Designing a nanobody against a Fis family transcriptional regulator

The target, a Fis family transcriptional regulator from Chloroflexineae: MPVTLAEVQQLAEQLTPAEQAQLIAHLARRLAETTLIEFPPIPGYSTEDVRSLAREALAVKLYAQGSVSAGWAAQTLGISRRAFLDLLGAYRVPEFDDQIDVAAEARHE

The starting binder, a nanobody of 114 residues: QVQLVESGGGLVQVGGSLRLSCVVSGSVHSMSLMGWYRQAPGKRREMVADILLGGNANYAGSVKGRFTISRDNAKKTSYLQMNNVKPEDTGVYYCRLLFGEIYWGQGTQVTVSS

This is the structural model for those sequences.
């Protein structure tokens, strides 16, 4: 199921030079649209765990500071809106009505 | 396909201790929130504890100071250490996992006897 780098390299060598240039440009554009973060290995966490933790924490942080909606955060994480609200509870972040009820601290969670 | 299997339930005397385990199996490559819920006869299922991937834990007020949740990500396992148990802790304990979707185990019975 996962594709290896060696397999991709072998297939790319079968392309014409023009096709190789197009592939390079495509990949460069995708990388320019992606934020990449490097971290050293963290004891007790796999690489995939670190990625998931970073994505969750960033989405929660951005929501908590009012920078994104709950819908955007959930979609970005690939989870349901209800699941994201569960994450907010676990991170101890109060829920907001999206952009309409900014003075709602007196209401329940 | 994701499956959650609870173990460690049973009979425990008031004031005693019991440790519940939940093992996650299947195609799970990254787990998020793991938790324990319980349901007493005639009552609604309630949250007992949950724990984030990073290790921060939350507890229901009724169990805080007595129960401890932990997780071992390498073993895909969460634990609920139940100390100083009370009759009110009797019920079916369910493991819960957030992994894209929300998954539940089938539950394990805990019975606190006097």
């Amino acid at each position: 199921m996962p594709v290896t780098l060696a397999e991709v390299q072998q297939l790319a060598e079968q392309l014409t030079p023009a096709e190789q240039a197009q592939l390079i440009a495509h990949l460069a554009r995708r990388l320019a649209e992606t934020t990449l973060i490097e971290f050293p290995p963290i004891p007790g966490y796999s690489t995939e765990d670190v990625r998931s933790l970073a994505r969750e924490a960033l989405a929660v942080k951005l929501y908590a500071q009012g920078s994104v909606s709950a819908g955007w955060a959930a979609q970005t994480l690939g989870i349901s809106r209800r699941a994201f609200l569960d994450l907010l509870g676990a991170y101890r972040v109060p829920e907001f009505d999206d952009q309409i009820d900014v003075a709602a601290e007196a209401r329940h969670e | 396909q994701v499956q959650l299997v609870e173990s460690g339930g049973g009979l425990v005397q008031v004031g005693g201790s019991l440790r519940l385990s939940c093992v996650v199996s299947g195609s799970v490559h990254s787990m998020s929130l793991m938790g324990w819920y319980r349901q007493a006869p005639g009552k609604r299922r309630e949250m007992v504890a949950d724990i984030l991937l990073g290790g921060n834990a939350n507890y229901a007020g009724s169990v805080k100071g007595r129960f401890t949740i932990s997780r071992d990500n390498a073993k895909k396992t969460s634990y609920l250490q139940m100390n100083n148990v009370k009759p009110e802790d009797t019920g079916v304990y369910y493991c819960r996992l957030l992994f894209g979707e929300i998954y539940w185990g089938q539950g394990t019975q805990v019975t606190v006897s006097s």

The site is largely helical. The binder's CDR1 loop meets target Glu48, Ser52 and Glu56, its CDR2 reaches from target Tyr45 and Asp49 across to Ala90, Tyr91 and Arg92, and its CDR3 lies against target Ala83 and Asp86. Numbering is sequential along each chain and follows no antibody scheme.

All structures and binding outcomes here are computed, and none is measured. Each round mutates the incumbent, the best design so far.

Consider Ile102→Met, at a CDR3 residue that only grazes target Asp86. Does it raise, lower or preserve predicted binding? It lowers it, and the starting design stays. The variant cannot be placed reliably on the target. So faint an original contact explains little, though a branched side chain may hold this part of the loop better than flexible methionine.

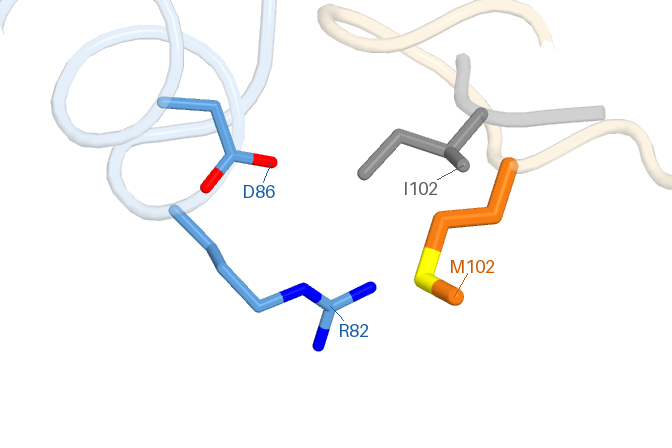
Ile102→Met is laid onto the earlier pose, with the old side chain gray, the new one orange, and target Arg82 and Asp86 blue. The close-ups each come from a single predicted structure, whose polar contacts are dashed; some don't hold up in repeat predictions, and the text doesn't count them.

His29 in CDR1 rests against target Glu48. How would you characterise the outcome of His29→Tyr? Predicted binding is impaired, so histidine remains. No dependable arrangement of the complex emerges, but one possibility is that the larger ring is hard to accommodate here.

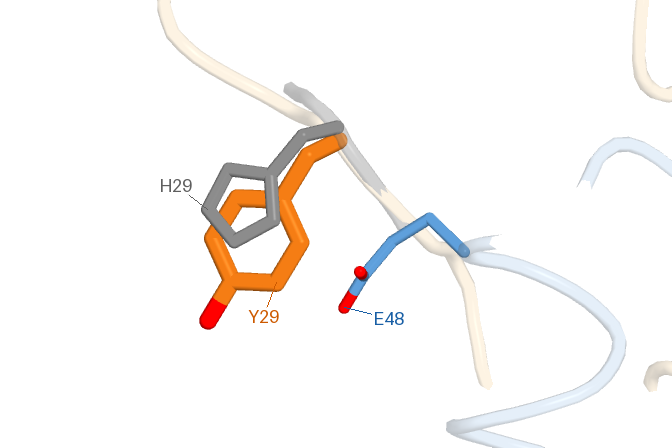
His29→Tyr is shown beside target Glu48.

Gly100 in CDR3 brushes the target loop of Gly78, Ile79 and Ser80. Is binding expected to get worse or better with Gly100→Arg? Better, most likely, and the variant becomes the incumbent. Arginine touches the same loop just as lightly, while binder Leu98 gains packing against target Ile79. The benefit may be indirect, since replacing glycine restricts a loop's backbone.

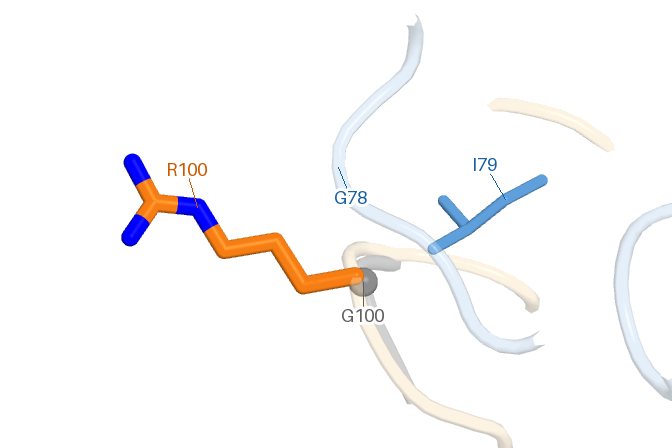
Gly100→Arg is shown with target Gly78 and Ile79.

Binder Ser32 hydrogen-bonds to target Glu56, and binder Leu53 lies against target Asp49, Ser52 and Leu53. Do Ser32→Tyr and Leu53→Asp together tighten or loosen the modelled complex? They loosen it greatly and are discarded. No reliable placement is found. Aspartate plausibly trades hydrophobic packing for repulsion from target Asp49, and tyrosine may crowd the helix, but their effects cannot be separated.

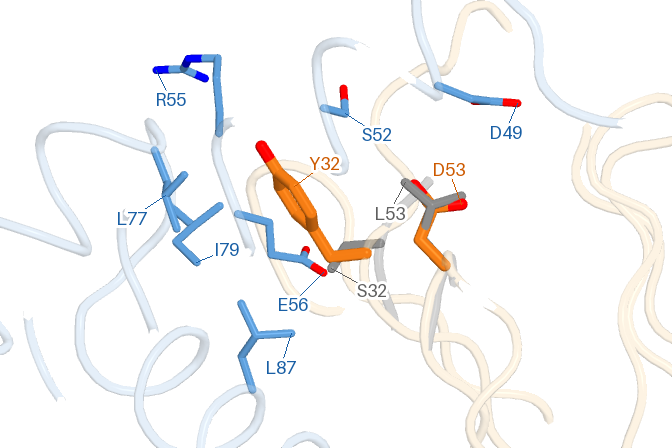
Leu53→Asp and Ser32→Tyr are overlaid on the earlier pose, among target residues including Asp49, Ser52 and Glu56.

Consider Ser30→Arg, Ser32→Leu and Ile102→His. The two CDR1 serines hydrogen-bond to target Ser52 and Glu56 respectively, and the isoleucine now sits against target Ala83. Does the trio raise, lower or preserve predicted binding? It lowers it sharply, and the incumbent stands. The variant's position is too uncertain to read contacts from. Lost polar bonds or disturbed CDR3 packing could each contribute.

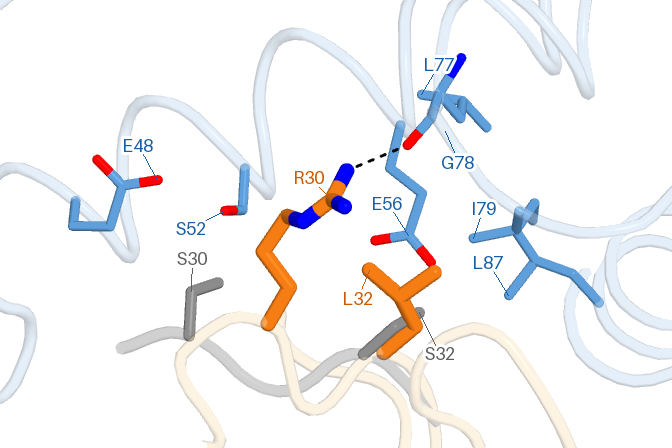
Ser30→Arg and Ser32→Leu appear with target residues including Glu48, Ser52 and Glu56.

Binder Ser32 still bonds to target Glu56, while Glu101 in CDR3 skims target Ser80. What is the outcome of Ser32→Lys with Glu101→Asp? Predicted binding improves, and both are carried forward. Lys32 forms a salt bridge with target Glu56, hydrogen-bonds to Ser52, and packs against Glu56, Ile79 and Leu87. Asp101 hydrogen-bonds to target Ser80. Binder Ser30 loses its bond to target Ser52, and binder Leu98 exchanges packing on target Ile79 for Asp86. Lysine seems to suit a spot where an acid adjoins hydrophobic residues, offering a positive tip on a hydrocarbon stem, though either mutation could supply the gain.

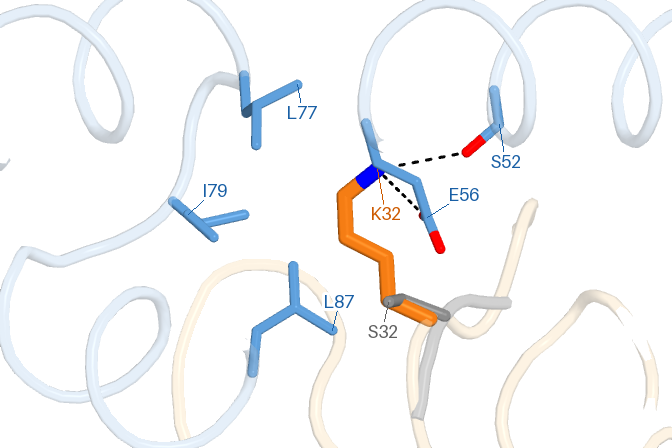
Ser32→Lys is shown among target Ser52, Glu56, Leu77, Ile79 and Leu87.

Binder Ile102 now nestles against target Arg82, Ala83 and Asp86. Does predicted binding get worse or better with Ile102→Thr? Worse, most likely, so isoleucine stays. Threonine keeps only a glancing contact with target Asp86, although binder Arg96 gains packing there. The smaller, more polar side chain probably covers this helix less well.

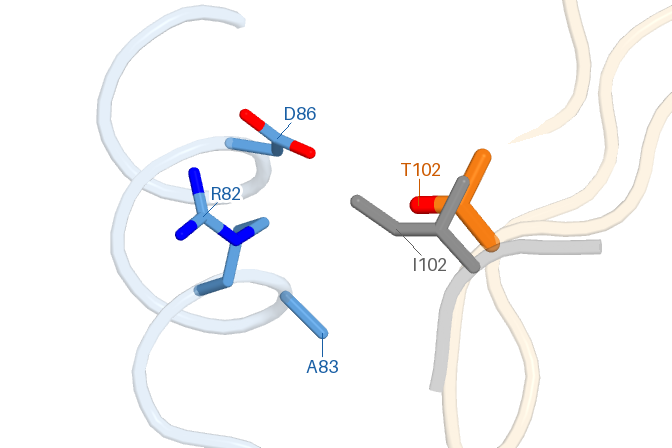
Ile102→Thr is shown with target Arg82, Ala83 and Asp86.

In CDR2, the backbone of Gly54 hydrogen-bonds to target Tyr45, and Asn58 bonds to target Arg92 and the backbone of Ala90. Do Gly54→Val and Asn58→Gln tighten or loosen the modelled complex? They loosen it severely, and neither is kept. With no trustworthy structure, the reasons are conjecture: valine may strain a turn that suits glycine, and the longer glutamine may overshoot asparagine's partners.

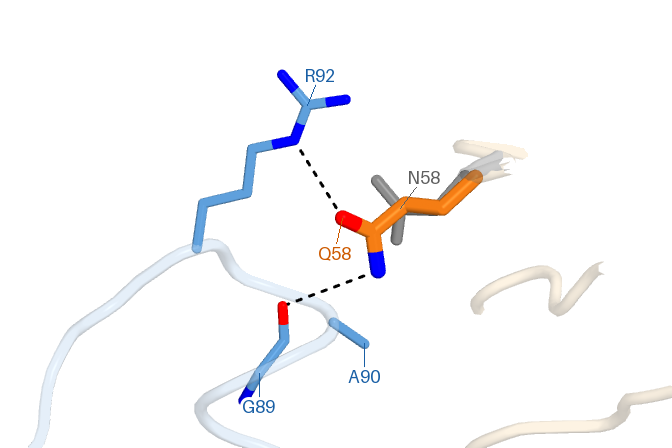
Asn58→Gln appears beside target Gly89, Ala90 and Arg92.

Consider Leu53→Phe and Phe99→Met. The binder's leucine covers target Asp49, Ser52 and Leu53, while its phenylalanine hardly reaches target Ile79. Is predicted binding raised, lowered or preserved? It is lowered, leaving the incumbent in place. Phe53 packs against target Tyr45 and Asp49, and binder Gly54 loses its backbone bond to that tyrosine. Met99 remains marginal. The contacts suggest that the new ring disturbs CDR2, although neither mutation is tested alone.

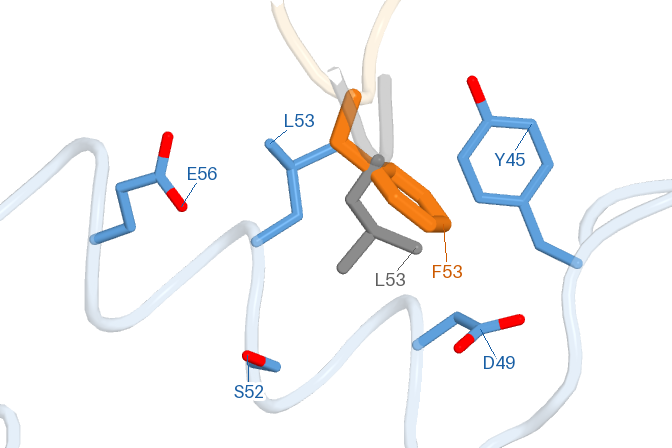
Leu53→Phe is shown with target Tyr45, Asp49, Ser52, Leu53 and Glu56.

Arg96 in CDR3 makes a salt bridge with target Asp86. How would you describe the effect of Arg96→Lys? Predicted binding improves, giving a new incumbent. Lysine keeps the same bridge, so the contacts do not explain the gain. Its compact charged tip may simply fit more easily.

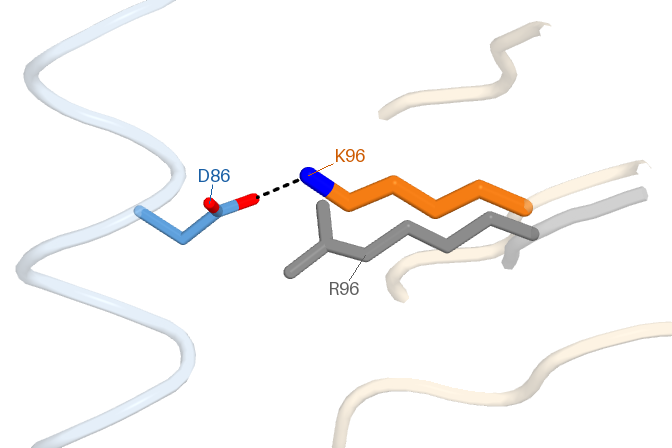
Arg96→Lys is shown with target Asp86.

Binder Ser30 now hydrogen-bonds to the side chain and backbone of target Glu48, and binder Leu33 leans on target Ala90. Should we expect worse or better binding from Ser30→Ala with Leu33→Phe? Much worse, by the prediction, and the pair is dropped. Ala30 loses those bonds and merely brushes target Glu48, Asp49 and Ser52. Phe33 spreads over target Asp86, Leu87 and Ala90, and binder Asn58 gains packing against target Arg92. The added contact may fail to repay the missing hydroxyl, or the ring may itself crowd the interface.

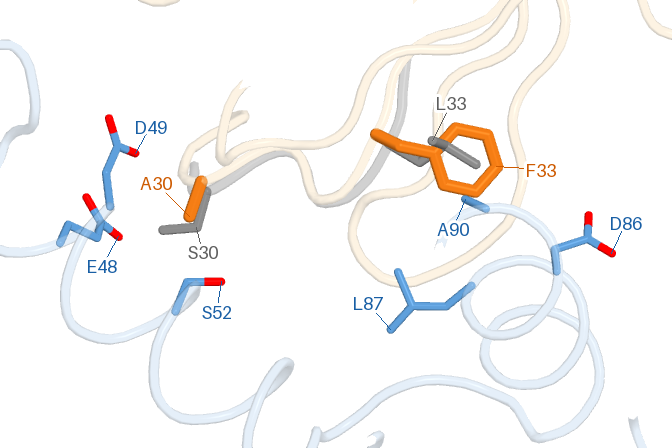
Leu33→Phe and Ser30→Ala appear with target Glu48, Asp49, Ser52, Asp86, Leu87 and Ala90.

Binder His29 contacts target Glu48, while binder Leu98 and Ile102 together cover target Arg82, Ala83, Asp86 and Leu87. Do His29→Tyr, Leu98→Met and Ile102→Leu tighten or loosen the computed complex? They loosen it greatly, and the incumbent holds. The variant has no convincing placement. Tyrosine has already been unfavorable alone, and reshaping the CDR3 side chains may add to the cost.

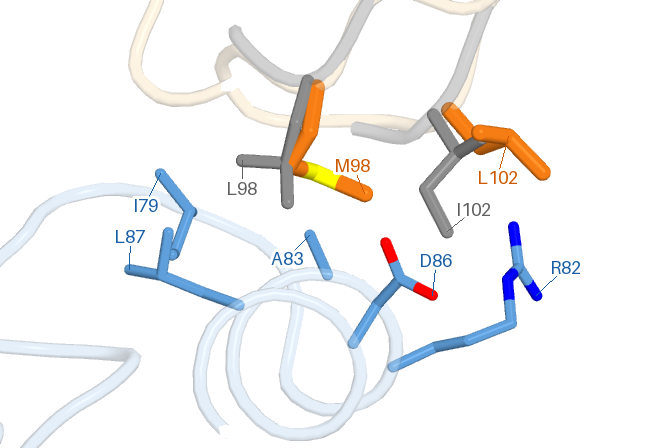
Leu98→Met and Ile102→Leu are laid onto the earlier pose beside target Ile79, Arg82, Ala83, Asp86 and Leu87.

Consider Lys96→Arg, Leu98→Ile and Ile102→Thr. The lysine pairs with target Asp86, the leucine rests on target Ala83, Asp86 and Leu87, and the isoleucine on target Arg82, Ala83 and Asp86. Does this set raise, lower or preserve predicted binding? It lowers it and is set aside. Arg96 keeps the bridge and adds packing, Ile98 keeps the same partners, and Thr102 trades its packing for a hydrogen bond to target Asp86. Binder Leu53 also loses packing against target Ser52. Arg96 and Thr102 have each fared worse in single comparisons, so Ile98 need not be responsible.

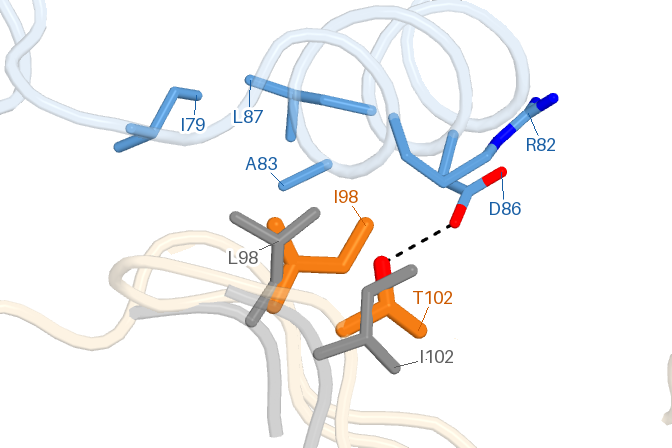
Leu98→Ile and Ile102→Thr are shown with target Ile79, Arg82, Ala83, Asp86 and Leu87.

Asp50 in CDR2 grazes target Ala90, and binder Asp101 now has a salt bridge to target Arg82 as well as its bond to Ser80. What outcome follows from Asp50→Glu with Asp101→Asn? Predicted binding is impaired, so both aspartates stay. Glu50 brings its negative charge close to target Asp86, while Asn101 keeps the hydrogen bond but loses the bridge. Both changes look electrostatically costly, in unknown shares.

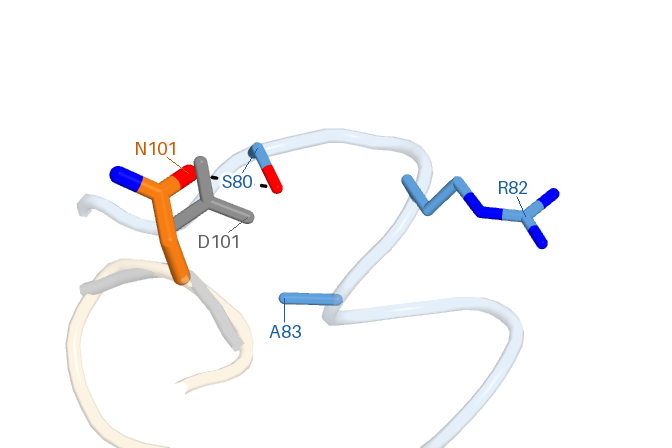
Asp101→Asn appears with target Ser80, Arg82 and Ala83.

Phe99 in CDR3 makes only faint contact with target Ile79. Does predicted binding get worse or better with Phe99→Trp? Most likely neither, and the incumbent is retained. Tryptophan's contact is just as faint, which suggests that a larger ring has little to gain here.

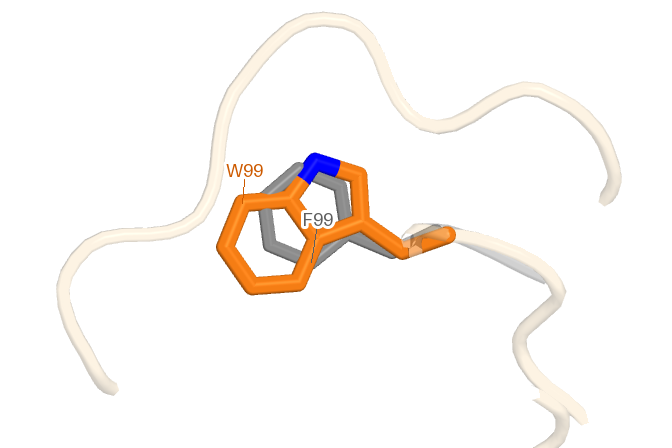
Phe99→Trp is shown with no target residue near enough to draw.

Binder His29 still rests against target Glu48. Does His29→Arg tighten or loosen the modelled complex? Neither; it fares about the same, and histidine stays. Arginine only skims the glutamate and forms no salt bridge, a reminder that neighboring opposite charges need not pair.

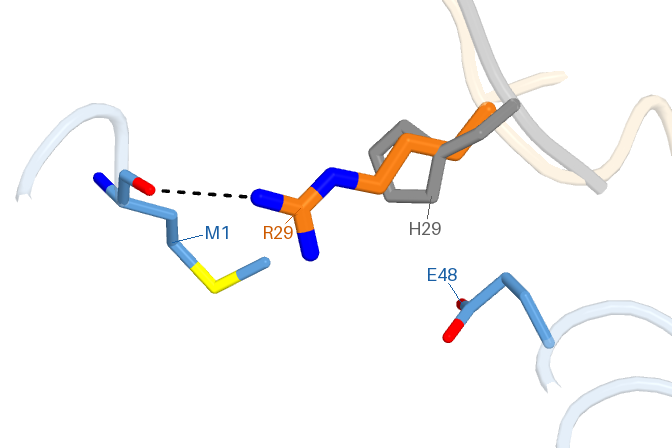
His29→Arg is shown with target Met1 and Glu48.

Consider His29→Thr, Asn56→Asp and Ala57→Glu. The histidine lies against target Glu48, and the two CDR2 residues have no consistent target contact. Is predicted binding raised, lowered or preserved? It is raised, and all three mutations are kept. Thr29 lightly touches target Glu48 and Asp49, Asp56 still has no steady partner, and Glu57 just reaches target Arg92. Negative charge near that arginine might help, but such slight contacts neither explain the gain nor single out a mutation.

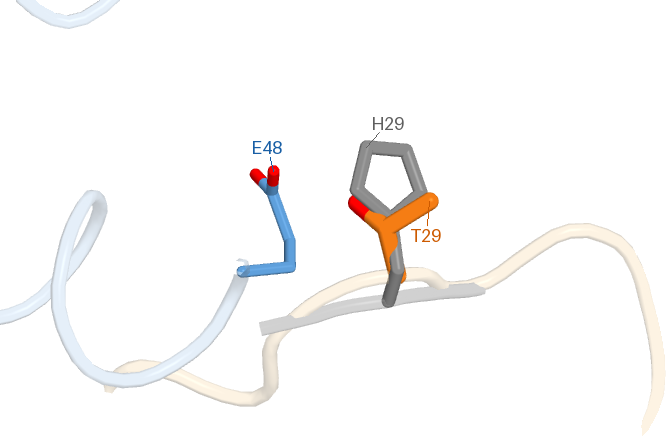
His29→Thr appears beside target Glu48.

Binder Asn58 hydrogen-bonds to target Arg92 and the backbone of Ala90. How would you characterise the outcome of Asn58→Ile? Predicted binding is impaired, and asparagine stays. Isoleucine packs against target Ala90 but makes neither bond, and binder Leu33 loses its own packing on that alanine. This spot appears to need a polar group.

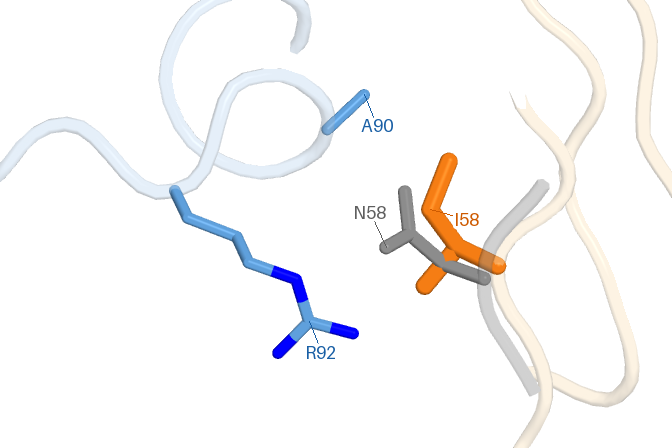
Asn58→Ile is shown with target Ala90 and Arg92.

The best design overall carries His29→Thr, Ser32→Lys, Asn56→Asp, Ala57→Glu, Arg96→Lys, Gly100→Arg and Glu101→Asp. It is predicted to bind far better than the start, with moderate confidence in the modelled interface.

Its sequence is: QVQLVESGGGLVQVGGSLRLSCVVSGSVTSMKLMGWYRQAPGKRREMVADILLGGDENYAGSVKGRFTISRDNAKKTSYLQMNNVKPEDTGVYYCKLLFRDIYWGQGTQVTVSS

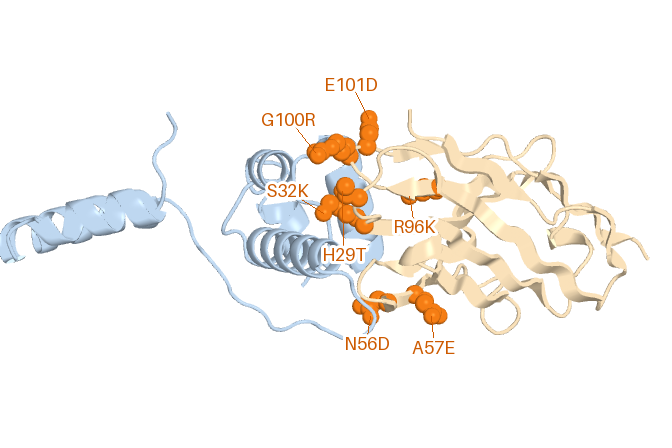
The whole final complex shows the target in pale blue and the binder in pale orange, with side chains that differ from the start as orange spheres.

What does this target want from a binder? The predictions favor positive charges that reach its helical acids, with binder Lys32 at target Glu56 and binder Lys96 at target Asp86. Around these they favor medium-sized aliphatic side chains: binder Leu33 and Leu52 over target Ala90, binder Leu53 across target Asp49, Ser52 and Leu53, and binder Leu98 and Ile102 along the helix bearing target Ala83.

Small or polar residues complete the favored interface. Binder Ser30 bonds to target Asp49 and the Glu48 backbone, binder Gly54 to target Tyr45, binder Asn58 to target Ala90 and Arg92, and binder Asp101 to target Ser80. Arginine is preferred to glycine at binder position 100, although its eventual bond with target Ser80 runs between backbones.

Binder position 99 tolerates tryptophan, and position 29 accepts arginine or, in combination, threonine. The predictions argue against tyrosine at 29, isoleucine at 58, and methionine or threonine at 102. Less certainly, because those mutations come in groups, they discourage aromatic rings at 32, 33 and 53, replacing Ser30 or Gly54, and bringing acids close to target Asp49 or Asp86.